The target is yeast GTPase-activating protein BEM2/IPL2 (BEM2).

Target sequence: VPLEDVCERENTLIPTIVVKLLEEIELRGLDEVGLYRIPGSIGSINALKNAFDEEGATDNSFTLEDDRWFEVNAIAGCFKMYLRELPDSLFSHAMVNDFTDLAIKYKAHAMVNEEYKRMMNELLQKLPTCYYQTLKRIVFHLNKVHQHVVNNKMDASNLAIVFSMSFINQEDLANSMGSRLGAVQTILQDFIKNPNDYF

Starting antibody Fv, with heavy (HC) and light (LC) chains each numbered sequentially: VH: EVQLVQSGAEVKKPGATVKISCKVSGYSFTSYWIHWVQQAPGKGLEWMGLIDPSDSSTAYNQKFKDKATITADKSTDTAYMELSSLRSEDTAVYFCARLPHSDLWNYFDYWGQGTLVTVSS VL: DIQMTQSPSSVSASVGDRVTITCRASQDIRNYLAWYQQKPGKAPKLLIYDASNLQSGVPSRFSGSGSGTDFTLTISSLQPEDFATYYCQQYDKYTFGGGTKVEIK

In silico complex, binder last:
Amino acid sequence: VPLEDVCERENTLIPTIVVKLLEEIELRGLDEVGLYRIPGSIGSINALKNAFDEEGATDNSFTLEDDRWFEVNAIAGCFKMYLRELPDSLFSHAMVNDFTDLAIKYKAHAMVNEEYKRMMNELLQKLPTCYYQTLKRIVFHLNKVHQHVVNNKMDASNLAIVFSMSFINQEDLANSMGSRLGAVQTILQDFIKNPNDYF
Amino acid sequence: EVQLVQSGAEVKKPGATVKISCKVSGYSFTSYWIHWVQQAPGKGLEWMGLIDPSDSSTAYNQKFKDKATITADKSTDTAYMELSSLRSEDTAVYFCARLPHSDLWNYFDYWGQGTLVTVSS
Amino acid sequence: DIQMTQSPSSVSASVGDRVTITCRASQDIRNYLAWYQQKPGKAPKLLIYDASNLQSGVPSRFSGSGSGTDFTLTISSLQPEDFATYYCQQYDKYTFGGGTKVEIK
């Protein structure tokens, strides 16, 4: 289901599933070694995703405080599954080339950091509201994970690698020879380290 | 073009060690994880482990954790797998393979040509 | 851990035949399944990803279907170059099916 349709249906700026999964990880998962790198069990991930699809979208009392959801890596896995199954990436198909072209130019030393940040902020303001707000929520979440790197072993670089496919789909990667993937990783790493510069 | 090129076949005696290389080209080495897969003679495929070349982090199939050591060298864009204390049952073809992206749930879009390791007395 | 049961273990077929290979997962794996072709002495080659998506450069006679626990690879009209062993693979812990050898009749 498209991100905008979920937000419209729920009358929210961010999908409820995203908020609830990230809140639970922030509550009890930030020190999990290999968070987002070590997968949870697919059975637990499926059960959680199905519970959200059947119950959580319309029931504000739905909670992750349940013995069924004890496994932090399954909660993290459910979040990654949700992003992977979105029909459009978080930079959107319409704008992903604008984002990645900017980062490629910056990586090639064709602009200074201050100009890069200014132009990136302009691109972010062009995203639909639900894309922007969902992206913002995710970036601040990943910044919190990064702050716990001593315990969880997941720094901004690792997180940028792990989440990059949520921001560019396979069709947009075709024939890029990895340059656009590396660009996404550069953007995400900077967002995660310096979220207040962009959001 | 994406290529993974492995070192050549090896014949070893029981108890020896072998180190197989997998040199990549056509993409950014540190942006993708490298995996290793065993195929014993006449048998199917079995995942052994992975490395993230950006920070050398590894994960292993429990079956192989005391047999294989996976490393990477960013200066040469090459991943390695060392097999220790070789036994006859370690005779197999060993493949390196790449995911289309560094994700824990994925398929392998490019494979090395395989390296036959034969362990015989 | 998820177990993958692939059937049949072998099939004898003639050029032009329709060949169907199945793969069953011990748990619901949604569409997180890939199919590979492997010829003797060669590396596996990706055919299908995410259960039904055809990899670039793979002939359209190959198709994949299914979701959840039951998956099918179909070769609509077998060609001489299609005699090979085929493997399914689920994405969690990268578990492969046992393989199906497609042989000339």

All structures and binding outcomes here are computed predictions, not lab measurements.

## Step 1: HC 106

Glutamate goes in place of HC Asn106, a CDR-H3 residue that grazes target Arg84. Predicted binding is weakened relative to the starting design, which remains the baseline. The glutamate forms a salt bridge with Arg84, but HC Asp103 and LC Asp50 already pair with that arginine, so a third acid may crowd in too much negative charge.

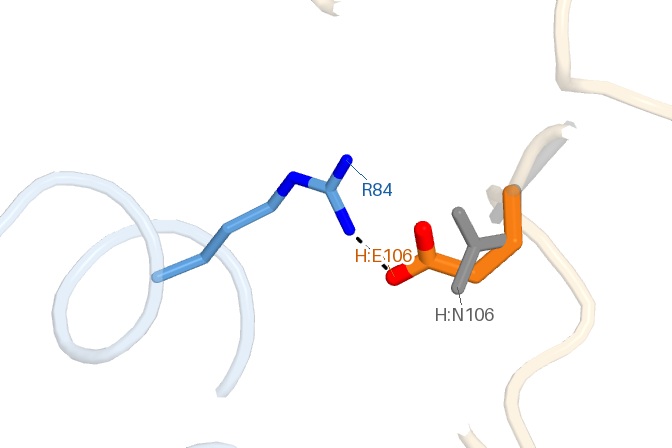
Glutamate (orange) in place of HC Asn106 (gray), beside target Arg84 (blue). Only one of the repeated predictions is pictured each time, with dashes for its possible hydrogen bonds; the text follows the consensus of the predictions, so the two can differ.

## Step 2: HC 104 and LC 91

Methionine goes in place of HC Leu104, which lies against target Arg37, Ile38 and Pro39, and glutamate in place of LC Tyr91, which rests on target Arg84. The target is predicted to be bound far worse than by the baseline. No reliable pose emerges, so contacts cannot explain the loss or divide it between the changes.

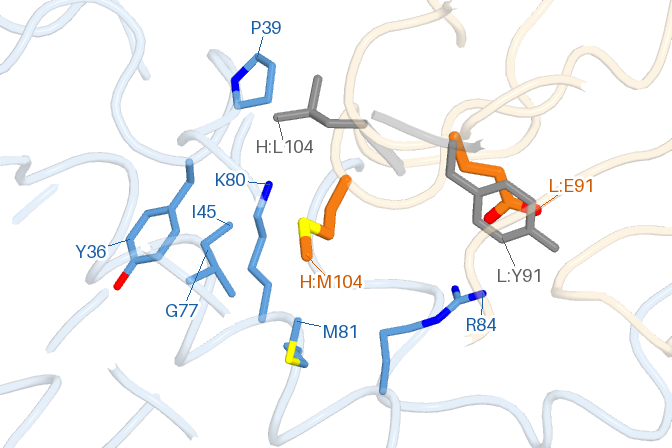
Methionine in place of HC Leu104 and glutamate in place of LC Tyr91, with target Pro39, Met81 and Arg84.

## Step 3: HC 104 and LC 92

Aspartate goes in place of HC Leu104, on the target's Arg37–Pro39 loop, and arginine in place of LC Asp92, which touches target Ile42. In the prediction, the pair seems to hurt binding badly. The pose is uncertain. Burying a charge where leucine sat could be costly, but neither change is tested alone.

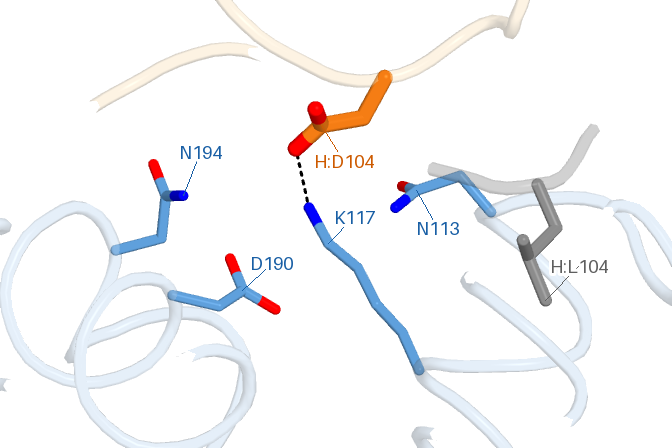
Aspartate in place of HC Leu104, with the old binder laid onto the new pose near target Asn113, Lys117, Asp190 and Asn194.

## Step 4: HC 59 and HC 104

Tyrosine goes in place of HC Ala59, a CDR-H2 residue without lasting target contact, and phenylalanine in place of HC Leu104, on target Arg37–Pro39. The result is a far tighter predicted binder and becomes the baseline. HC Tyr59 lies against target Arg37 and Ile38, hydrogen bonding to the arginine. HC Phe104 keeps leucine's contacts and adds target Lys80. The rings probably cover this loop more fully, though their shares are unknown.

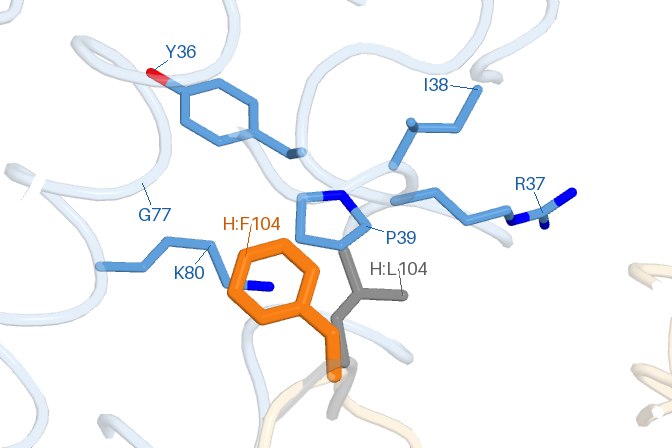
Phenylalanine in place of HC Leu104, with target Tyr36–Pro39, Gly77 and Lys80.

## Step 5: HC 59 and HC 105

Alanine returns in place of HC Tyr59, which contacts target Arg37 and Ile38. Aspartate goes in place of HC Trp105, which sits against target Ile45, Gly77 and Met81 and makes a backbone hydrogen bond to Arg84. Together they sharply lower predicted affinity from the baseline. There is no dependable pose, but stripping a large ring from a nonpolar patch plausibly contributes.

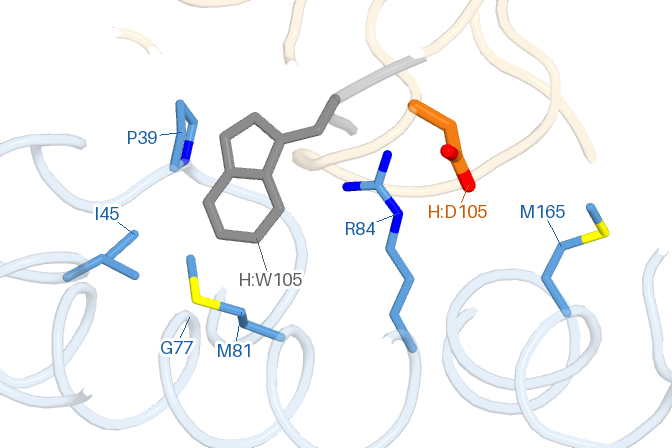
Aspartate in place of HC Trp105, with target Ile45, Gly77, Met81 and Arg84.

## Step 6: HC 57

Tyrosine goes in place of HC Ser57, which hydrogen bonds to target Arg37 from CDR-H2. The computed verdict is favorable, and this becomes the baseline. The ring lies against Arg37, while HC Tyr59 loses its contacts with target Arg37 and Ile38. An aromatic face may suit the flat, charged end of arginine well enough to outweigh those losses.

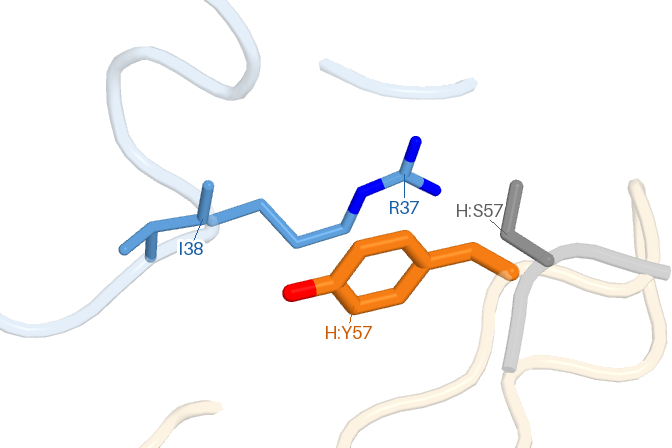
Tyrosine in place of HC Ser57, beside target Arg37 and Ile38.

## Step 7: HC 55 and HC 101

Tyrosine goes in place of HC Asp55, which salt bridges to target Arg37 and hydrogen bonds to Asn158, and tryptophan in place of HC His101, which touches target Met165. Predicted binding is greatly weakened relative to the baseline. The pose shifts: HC Tyr55 keeps both partners without the salt bridge, HC Trp101 meets target Ile161 and Val162, and HC Trp33 leaves target Arg37 and Val162. Lost charge pairing, added bulk or both may be responsible.

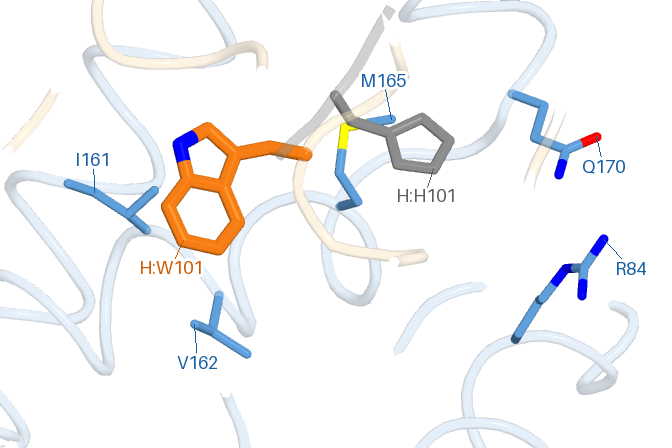
Tryptophan in place of HC His101, with target Ile161, Val162 and Met165.

## Step 8: HC 101 and LC 91

Phenylalanine goes in place of HC His101, on target Met165, and glutamine in place of LC Tyr91, now only brushing target Arg84. The target is expected to be bound worse than by the baseline. LC Gln91 stays marginal, while HC Phe101 meets target Arg37 and Val162. HC Phe104 and HC Trp33 respectively lose those contacts, suggesting that the rings compete in this pose.

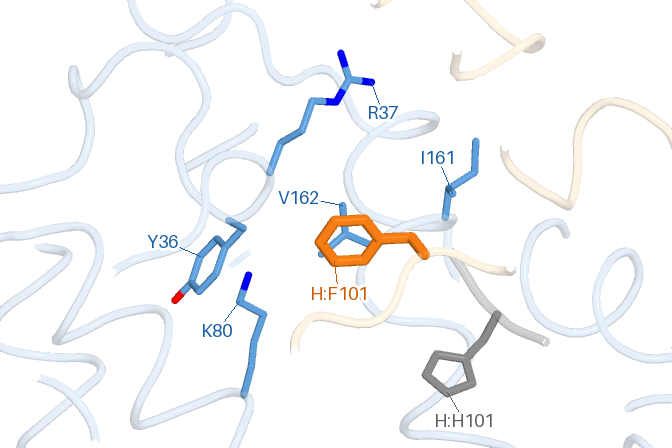
Phenylalanine in place of HC His101, with the old binder laid onto the new pose near target Arg37 and Val162.

## Step 9: HC 32 and HC 101

Serine goes in place of HC Tyr32, which rests on target Leu181, and phenylalanine again in place of HC His101, on target Met165. The pair seems to matter little for predicted binding, and the baseline stays. HC Ser32 hardly reaches Leu181, while HC Phe101 settles among target residues including Met165, Ile168, Leu173 and Leu181. A gain at one site may offset a loss at the other.

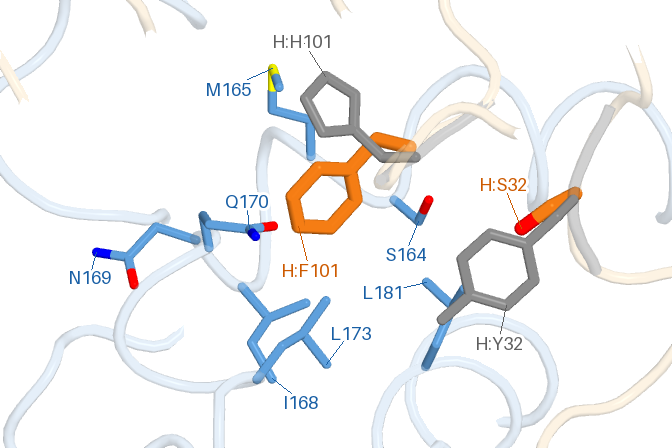
Phenylalanine in place of HC His101 and serine in place of HC Tyr32, with target Met165, Leu173 and Leu181.

## Step 10: HC 50 and HC 101

Tryptophan goes in place of HC Leu50, which has no consistent target contact, and tyrosine in place of HC His101, on target Met165. The result is a tighter predicted binder, and both changes join the baseline. HC Trp50 leans on target Arg37. HC Tyr101 lies against target Met165 and Leu173 and hydrogen bonds to Arg84 and Gln170. A ring with a polar tip seems suited to that mixed surface, though either change could carry the gain.

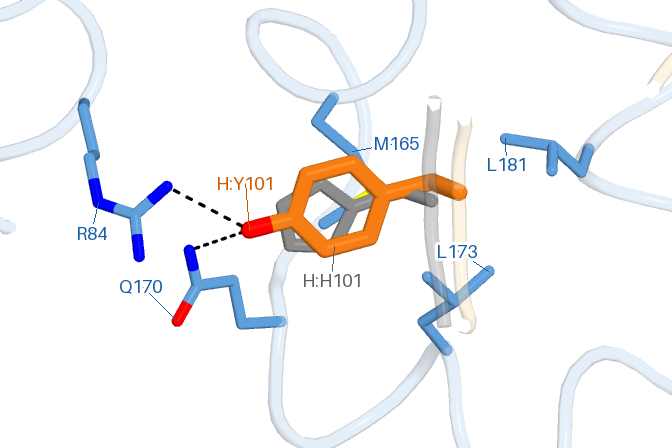
Tyrosine in place of HC His101, with target Arg84, Met165, Gln170 and Leu173.

## Step 11: HC 30 and HC 57

Phenylalanine goes in place of HC Thr30, which skims target Ile161, and glutamine in place of HC Tyr57, now against target Arg37 and Ile38. Predicted affinity stays near the baseline, and neither change is kept. HC Phe30 remains peripheral and HC Gln57 still lies along Arg37, so a long polar side chain may suffice there in this setting.

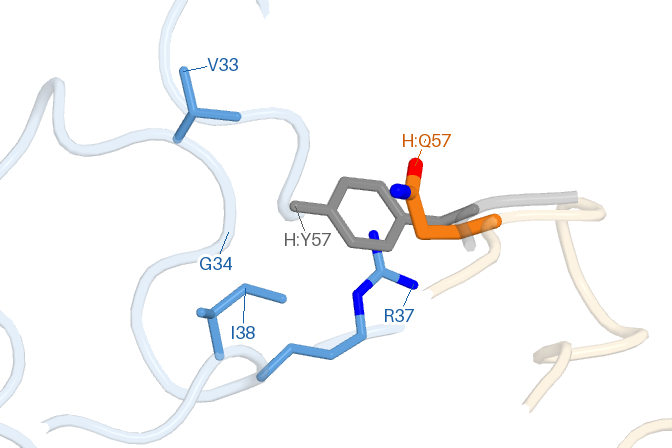
Glutamine in place of HC Tyr57, with target Val33, Gly34, Arg37 and Ile38.

## Step 12: HC 101 and LC 32

Histidine returns in place of HC Tyr101, which contacts target Arg84, Met165, Gln170 and Leu173. Aspartate goes in place of LC Tyr32, which covers target Met81 and Arg84 and hydrogen bonds to Glu85. The computed verdict against the baseline is strongly unfavorable. In a different pose, HC His101 only grazes target Arg84, and LC Asp32 meets target Ile42 and Gly43. Losing both tyrosines' contacts, perhaps with repulsion from target Glu85, could explain this.

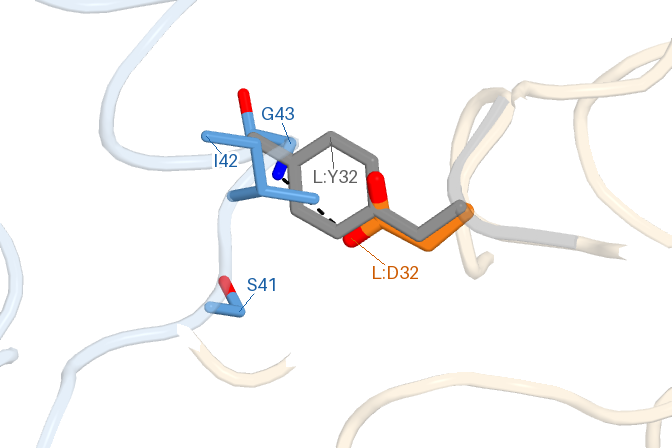
Aspartate in place of LC Tyr32, with the old binder laid onto the new pose near target Ser41, Ile42 and Gly43.

## Step 13: HC 59

Phenylalanine goes in place of HC Tyr59, now resting on target Ile38 and Pro39. Predicted binding is essentially unchanged, and the baseline keeps tyrosine. Phenylalanine makes the same contacts, suggesting that the hydroxyl is dispensable here.

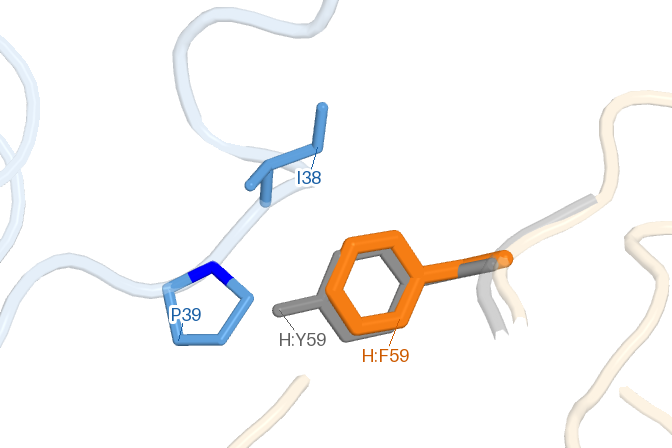
Phenylalanine in place of HC Tyr59, beside target Ile38 and Pro39.

## Step 14: HC 100 and LC 92

Methionine goes in place of HC Pro100, which lightly touches target Leu173 and Leu181, and phenylalanine in place of LC Asp92, on target Ile42. The target is predicted to be bound worse than by the baseline. The new side chains meet Leu173 and Ile42 respectively, but HC Trp33, HC Ser54 and HC Tyr57 lose contacts, despite new hydrogen bonds elsewhere. Removing proline may loosen CDR-H3, though that change is not isolated.

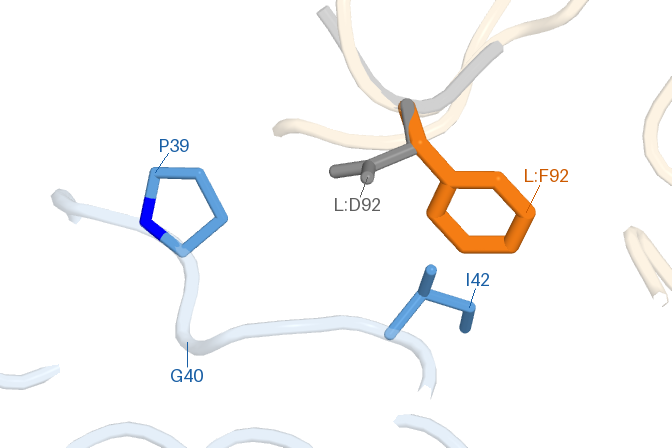
Phenylalanine in place of LC Asp92, with target Pro39, Gly40 and Ile42.

## What the predictions favor

The best design comes from step 10 and is predicted to bind far better than the start. It carries HC Trp50, Tyr57, Tyr59, Tyr101 and Phe104.

Final sequence: VH: EVQLVQSGAEVKKPGATVKISCKVSGYSFTSYWIHWVQQAPGKGLEWMGWIDPSDSYTYYNQKFKDKATITADKSTDTAYMELSSLRSEDTAVYFCARLPYSDFWNYFDYWGQGTLVTVSS VL: DIQMTQSPSSVSASVGDRVTITCRASQDIRNYLAWYQQKPGKAPKLLIYDASNLQSGVPSRFSGSGSGTDFTLTISSLQPEDFATYYCQQYDKYTFGGGTKVEIK

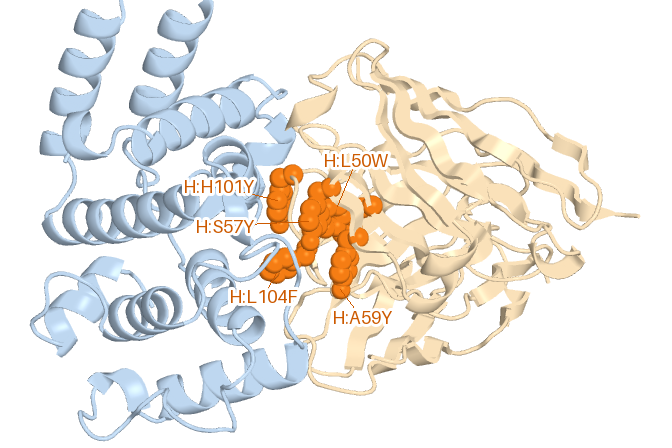
The final complex, with the target pale blue, the binder pale orange and side chains that differ from the start as orange spheres.

The predictions favor surrounding the target's Arg37–Pro39 loop with rings at HC 33, 50, 59 and 104, while HC Asp52 and Asp55 pair with the arginine. HC 59 accepts tyrosine or phenylalanine. HC 57 prefers tyrosine to serine and appears to tolerate glutamine.

On the target's helices, they favor HC Trp105 and LC Tyr32 over Met81, and HC Tyr101 linking Arg84 to the Met165–Leu173 surface. HC Asp103, LC Asp50 and LC Arg30 supply opposite charges for target Lys80, Arg84 and Glu85, respectively.

They disfavor another acid at HC 106. On evidence from paired changes only, they also caution against acids in place of the packing residues at HC 104, HC 105, LC 32 and LC 91, and against bulky replacements for HC Asp55, HC Pro100 or LC Asp92.